Design review of a minibinder against SdhE

The starting design is a 66-residue minibinder that rests its second and third helices, and the loop between them, against the FAD assembly factor SdhE from Gammaproteobacteria. All structures and changes in binding described here come from computation, not experiment.

Target sequence: MTELSKQKIFWHSRRGMLELDLLLVPFAQEIFETLPLDQQRLYEELLREEDQDLWNWFLDRAEPSELKYKQLIAQILSHKASQA

Starting design: SEKKVEEIISIGLKVIGLKDDSIHRKKLRNLLIEPIKTVDVNVLDKSDIVPFFKRKSKKYKKILLQ

In silico complex, binder last:
Amino acid sequence: MTELSKQKIFWHSRRGMLELDLLLVPFAQEIFETLPLDQQRLYEELLREEDQDLWNWFLDRAEPSELKYKQLIAQILSHKASQA
Amino acid sequence: SEKKVEEIISIGLKVIGLKDDSIHRKKLRNLLIEPIKTVDVNVLDKSDIVPFFKRKSKKYKKILLQ
Repeated sequence: MTELSKQKIFWHSRRGMLELDLLLVPFAQEIFETLPLDQQRLYEELLREEDQDLWNWFLDRAEPSELKYKQLIAQILSHKASQA
Repeated sequence: SEKKVEEIISIGLKVIGLKDDSIHRKKLRNLLIEPIKTVDVNVLDKSDIVPFFKRKSKKYKKILLQ
């Protein structure tokens, strides 16, 4: 993944909801670069999803559209929890 | 660069649907300080900028009209 691609990932981690920003922005800044390439690409795919879908998945109100997102969602929630 | 930030502001006001004037530009520039801090804006193109403002359109429009 190029430096240009990583910059765009950081930009797209900012959403239209504060609640999503609080989950995604710290993860993008602090964890994303430590992820294996396949997990980085998966995060990029996750960012293409709509805010309402992401929020419902983070709240466990709906199952993710792709099963492969499940572990990544758990990592994002775990990172958020570690900041408390 | 400053030129790119002004371009982003112009695109933003168009997506939000507000008049491109000095008052709205100043307010939007202030809102963008934090988002711009973490990226080199020169890498962004319209396909990155438009969705960003679409997601924030309602919130930003409310703030700019205050």

From the binder's second helix, Glu34 forms a salt bridge with target Arg14, and Pro35 lies against the same arginine. In the loop, Val39, Val43 and Leu44 cover target Leu4, Gln7 and Trp11, while Asp45 pairs with target Lys8. The third helix brings Asp48 to target Lys8, Trp11 and His12, Phe52 to target Trp11 and Arg14, and Arg55 and Lys56 to the target loop around Arg15. Each candidate is made from and compared with the template, the best design so far.

Candidate 1. Pro35His replaces the second-helix proline that rests on target Arg14. Computed binding is about unchanged, and the template stays. The histidine touches both target Trp11 and Arg14, but binder Phe52 and Arg55 lose their contacts with Arg14, so gain and loss may cancel.

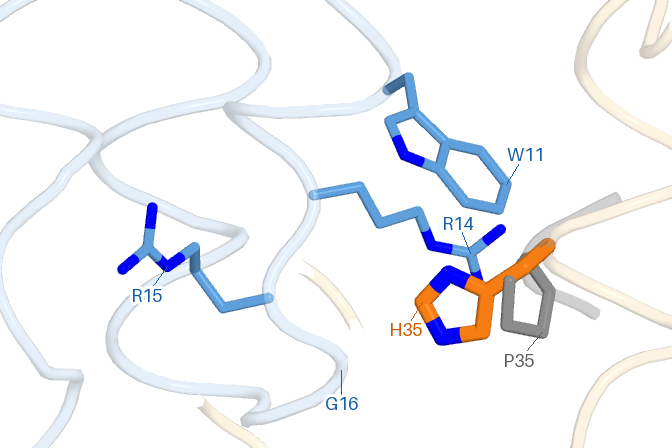
Pro35His near target Trp11, Arg14 and Arg15, with the old binder laid onto the new pose; in the close-ups, old side chains are gray, new ones orange and target residues blue. In every panel, a dashed line is a polar contact in that particular model; the discussion ignores those that don't recur across predictions.

Candidate 2. Phe52Met exchanges the third-helix ring that lies against target Trp11 and Arg14. The two designs are level by the score, so phenylalanine remains. Methionine keeps the Trp11 contact but not the one with Arg14, suggesting that a flexible nonpolar chain can do the essential work here.

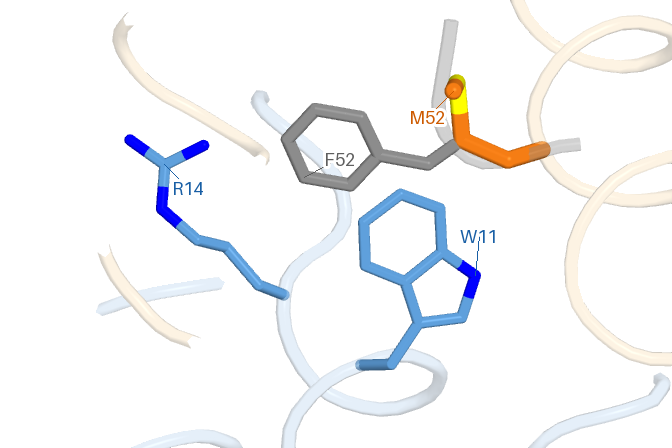
Phe52Met beside target Trp11 and Arg14.

Candidate 3. Lys46Glu and Lys59Met replace two third-helix lysines, neither in steady contact with the target. Together they are predicted to improve binding, and the candidate becomes the template. Met59 settles against target Gly16, while Glu46 finds no lasting partner. The added packing may help, as may reduced positive charge near a basic target surface, but neither replacement is tested alone.

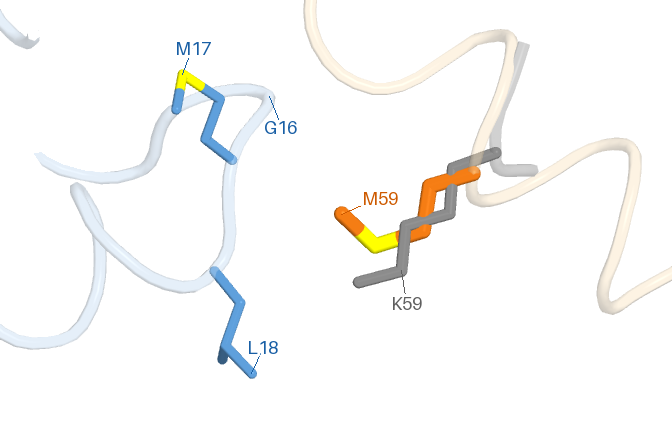
Lys59Met with target Gly16, Met17 and Leu18.

Candidate 4. Val43Glu and Leu44Arg put charges in the binder loop, where valine touches target Leu4 and leucine touches target Trp11. Computed binding goes down sharply, and the pair is dropped. The binder shifts position: Arg44 still lies on Trp11, but Glu43 has no steady contact and the Asp45 salt bridge to target Lys8 disappears. This patch probably prefers nonpolar partners, though the two effects cannot be separated.

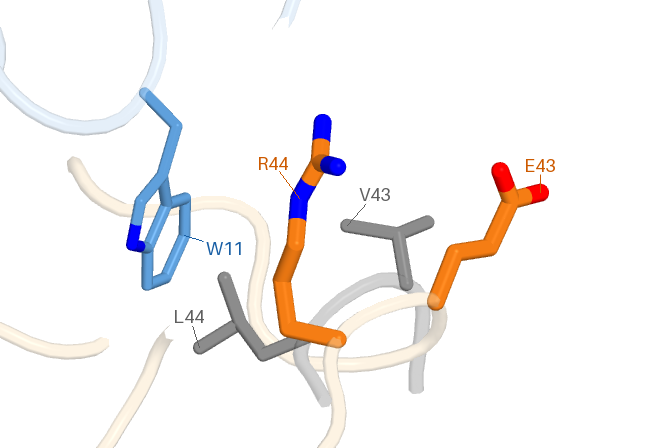
Val43Glu and Leu44Arg with target Trp11, the old binder laid onto the new pose.

Candidate 5. Asp21Ser changes a binder loop residue with no regular target contact. The replacement is computed to be neutral and is not kept. Serine is also out of contact. Elsewhere, binder Pro35 gains target Trp11 and binder Asp45 loses its salt bridge, with little net effect.

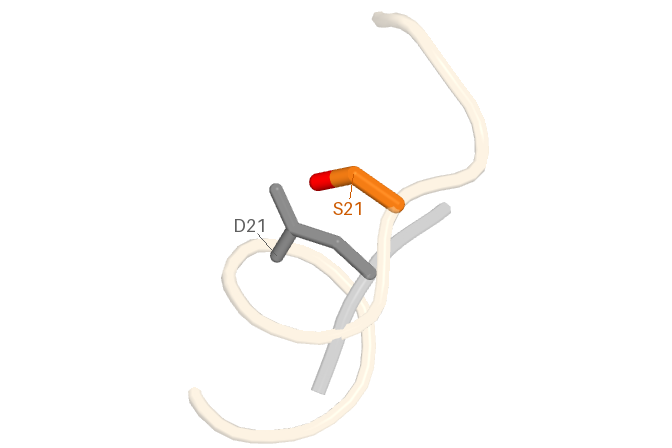
Asp21Ser on the binder, with no target residue close enough to draw.

Candidate 6. Asp48Phe replaces the third-helix aspartate that pairs with target Lys8, hydrogen-bonds to target His12 and makes a backbone hydrogen bond with target Trp11. This candidate is far inferior by the score and is set aside. No reliable binding arrangement emerges. A bulky ring can supply neither the charge nor the side-chain hydrogen bond, which probably explains the loss.

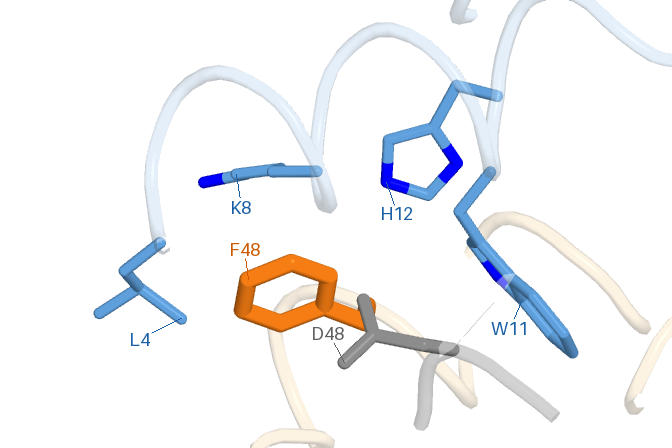
Asp48Phe with target Leu4, Lys8, Trp11 and His12.

Candidate 7. Phe52Ile puts a branched aliphatic side chain in place of the ring against target Trp11 and Arg14. It is predicted to impair binding severely, so the template stands. The binder's placement becomes uncertain. Since methionine is tolerated, aromaticity is unlikely to be the requirement; isoleucine may be too short, or its branch near the backbone may fit poorly.

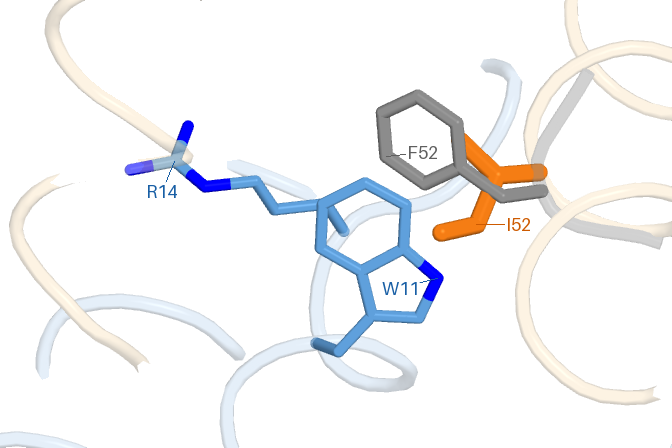
Phe52Ile near target Trp11 and Arg14, with the variant laid onto the earlier design's pose.

Candidate 8. Ser47Asp adds a charge at a third-helix position that only grazes target His12. Computed binding holds steady, and serine stays. The aspartate is just as peripheral, apparently too distant to form a useful bond.

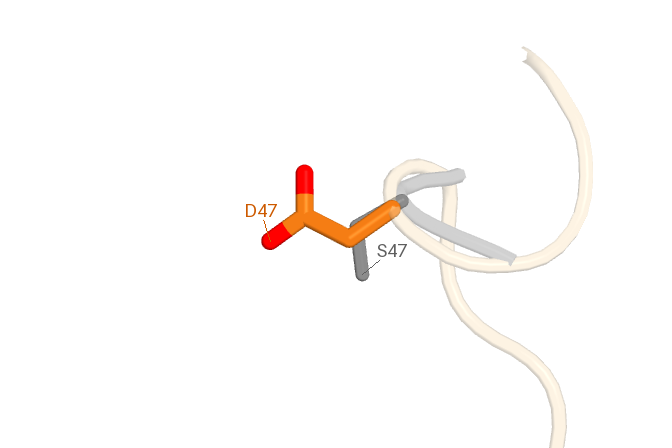
Ser47Asp, with no target residue near enough to be shown.

Candidate 9. Asp45Thr removes the loop carboxylate that pairs with target Lys8. By the score it makes little difference, and it is not adopted. Threonine has no steady contact, but binder Pro35 now meets target Trp11 and binder Thr38 meets target Phe10. That packing may offset the missing salt bridge.

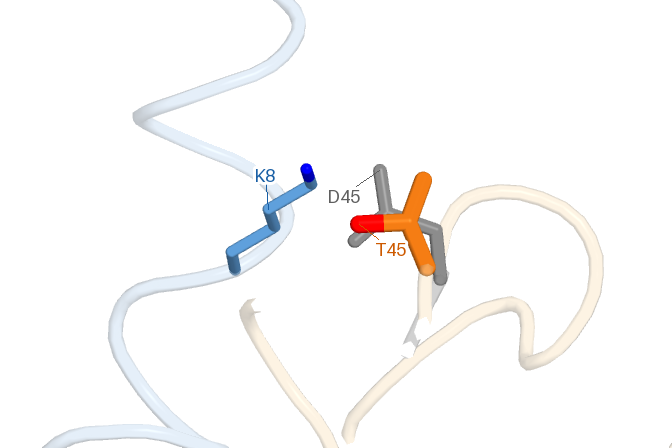
Asp45Thr with target Lys8.

Candidate 10. Ser47Ala takes the hydroxyl from the serine at the fringe of target His12. No real change in binding is predicted, and the template is retained. Alanine also just brushes the histidine. With serine, aspartate and alanine all equivalent, this position seems to contribute little.

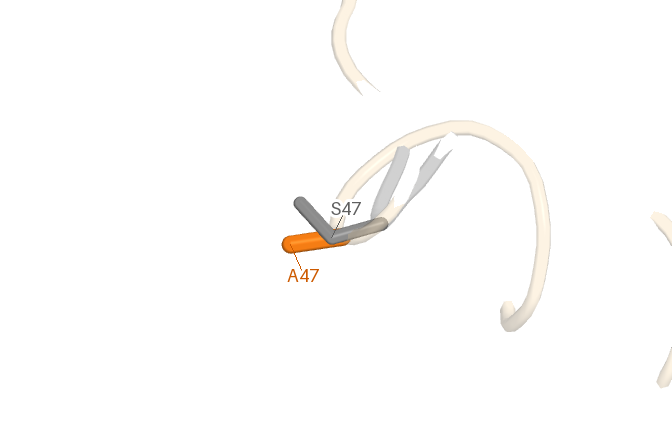
Ser47Ala, with no target residue within drawing range.

Candidate 11. Val43Asp and Asp48Gln alter the valine on target Leu4 and the aspartate bonded to target Lys8, Trp11 and His12. The combination is computed to be strongly unfavorable and is discarded. Asp43 makes only glancing contact. Gln48 keeps the hydrogen bonds but cannot form a salt bridge, and binder Asp45 loses its own, leaving Lys8 without an acidic partner. Lost charge pairing, lost nonpolar packing or both could be responsible.

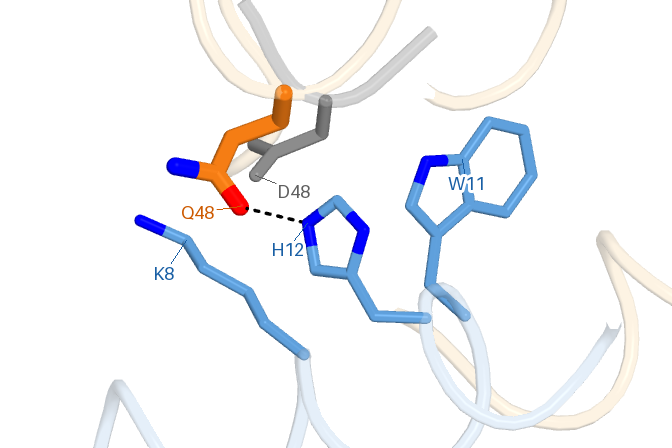
Asp48Gln with target Lys8, Trp11 and His12.

Candidate 12. Thr38Ile and Val39Ser change a second-helix threonine that skims target Gln7, Phe10 and Gln29, and a loop valine lying on target Gln7 and Trp11. Computed binding goes down, and neither is carried forward. Ile38 packs against Phe10, while Ser39 retains only Trp11. The loop also loses its links from Asp40, Val43 and Asp45 to target Gln7, Leu4 and Lys8, respectively, which may outweigh the new packing.

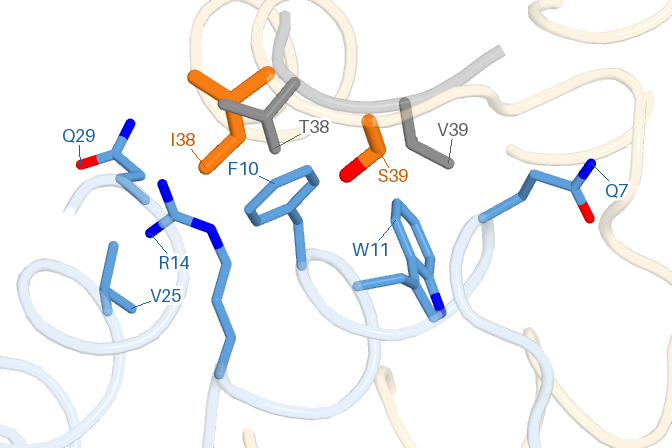
Thr38Ile and Val39Ser among target Gln7, Phe10, Trp11, Arg14, Val25 and Gln29.

Candidate 13. Lys58Pro replaces a third-helix lysine that has no lasting contact with the target. The candidate is superior by the score and takes over as the template. Proline makes no steady contact either, although binder Val39 gains target Phe10. The contacts do not clearly explain the result; an altered helix shape or reduced positive charge could contribute.

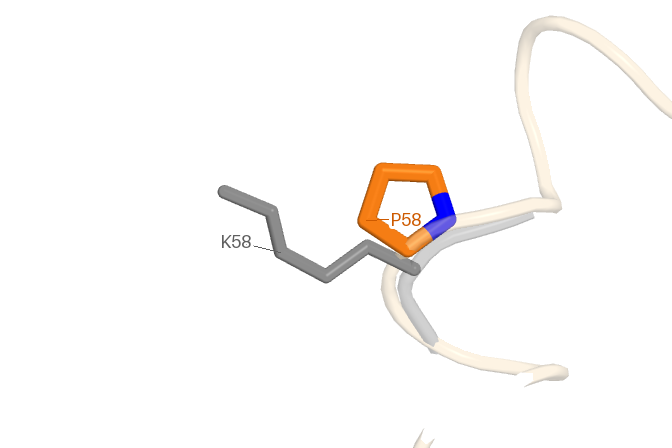
Lys58Pro, with no target residue close enough to appear.

Candidate 14. Pro35Asp introduces an acid where the proline rests against target Arg14. A large drop in binding is predicted, and proline stays. Aspartate forms no salt bridge and scarcely reaches target Trp11 or Arg14. Binder Phe52 also loses Arg14, and binder Lys56 loses its salt bridge to target Asp21. Given that histidine is tolerated, the site seems to need a side chain that packs, rather than an opposite charge.

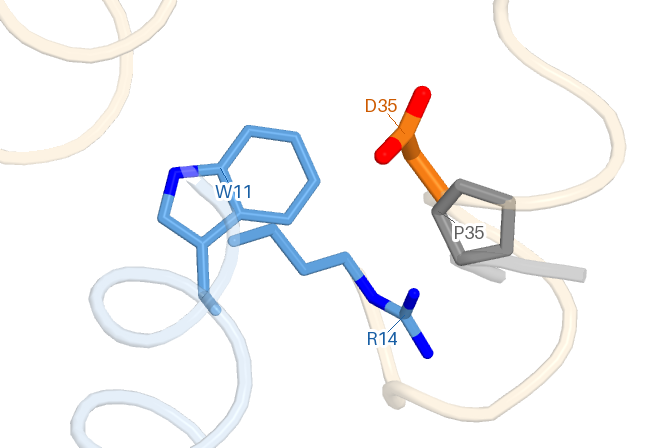
Pro35Asp beside target Trp11 and Arg14.

Candidate 15. Phe52Tyr and Arg55Gln change the ring on target Trp11 and Arg14, and the arginine that hydrogen-bonds to the target's Arg14 backbone while lying against its like-charged Arg15. The pair proves far inferior by the score and is not kept. Tyr52 holds only Trp11, Gln55 bonds instead to the backbone of target Leu47, and binder Lys56 parts from target Asp21. Methionine at 52 loses Arg14 without penalty, so the wider rearrangement is a likelier cause, though either replacement could drive it.

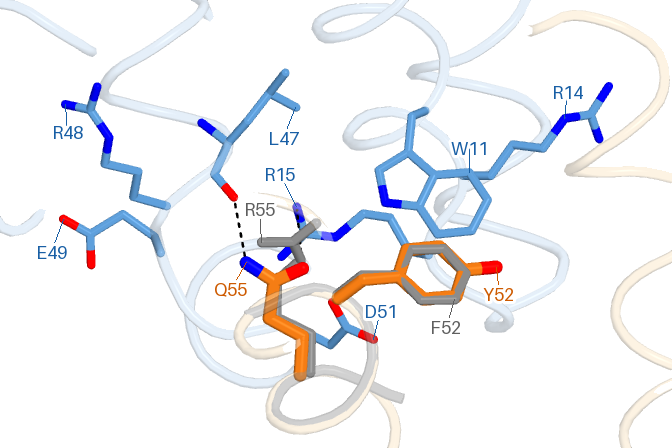
Phe52Tyr and Arg55Gln near target Trp11, Arg14, Arg15 and Leu47, with the old binder laid onto the new pose.

Candidate 16. Asp45Ser substitutes a small neutral side chain for the loop aspartate paired with target Lys8. This is predicted to impair binding, so aspartate remains. Serine has no steady partner, binder Val39 trades target Phe10 for Gln7, and binder Val43 loses Gln7. Threonine gives up the same salt bridge without cost on an earlier template, so the difference may lie in the surrounding packing.

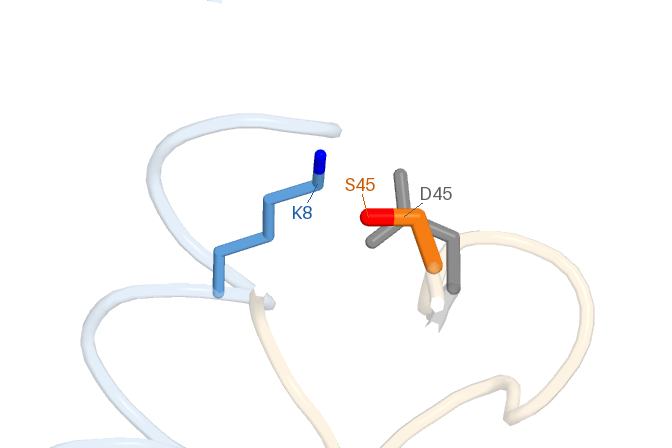
Asp45Ser with target Lys8.

Candidate 17. Pro51Ala replaces a proline within the third helix that makes no steady target contact. Computed binding goes up, and this becomes the template. Alanine only brushes target His12, but binder Arg55 gains a hydrogen bond to that histidine. Restoring a backbone NH may make the helix more regular and position Arg55 better.

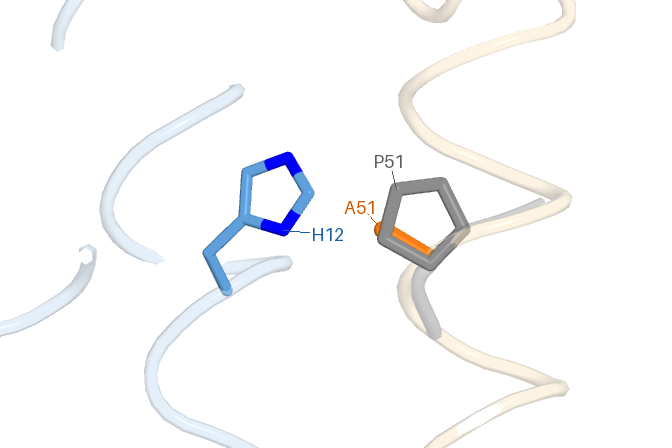
Pro51Ala near target His12.

Candidate 18. Ile36Phe enlarges a second-helix residue that has no regular contact with the target. The replacement is computed to be unfavorable, and the template is unchanged. The new ring reaches target Trp11, but binder Val39 moves from target Phe10 to Gln7. Its bulk may disturb a patch that is already well filled.

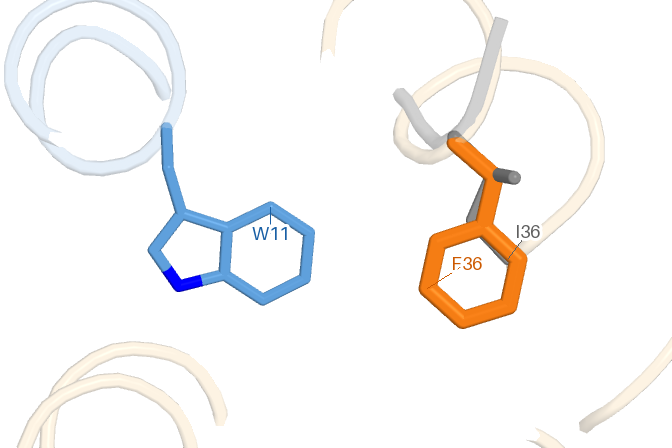
Ile36Phe with target Trp11.

The best design overall is candidate 17, which carries Lys46Glu, Pro51Ala, Lys58Pro and Lys59Met. It is far superior to the starting design by the score, and its interface is predicted with confidence.

Final design: SEKKVEEIISIGLKVIGLKDDSIHRKKLRNLLIEPIKTVDVNVLDESDIVAFFKRKSPMYKKILLQ

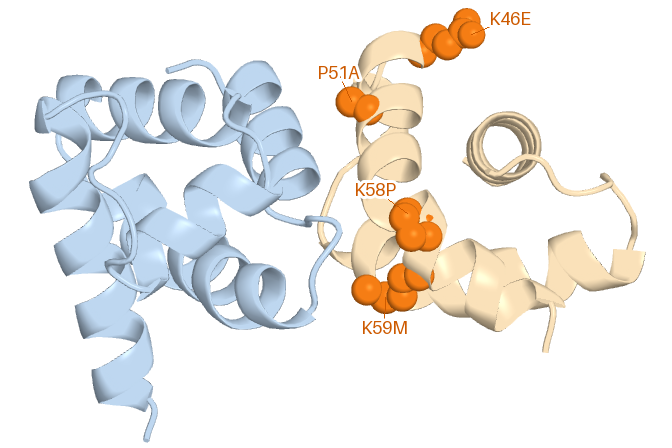
The whole final complex, with the target pale blue, the binder pale orange and side chains that differ from the start as orange spheres.

The predictions favor a binder that covers target Leu4, Phe10 and Trp11 with nonpolar side chains at 39, 43 and 44, and meets target Lys8 and His12 with an aspartate at 48. Position 52 suits phenylalanine or methionine against Trp11, and position 35 suits proline or histidine against target Arg14. Binder Glu34, Arg55 and Lys56 hold the target's Arg14 and Arg15 loop and its Asp21 in the model, though none is varied alone. Aspartate is the safer choice at 45, while 47 is permissive.

The predicted gains come from outside this core: alanine for proline at 51, and the replacement of lysines at 46, 58 and 59. The predictions weigh against phenylalanine at 36 or 48, isoleucine at 52, aspartate at 35 and serine at 45. On the evidence of paired replacements only, they also discourage charged or polar residues in place of the loop's valines and leucine, and changing Phe52 and Arg55 together to tyrosine and glutamine.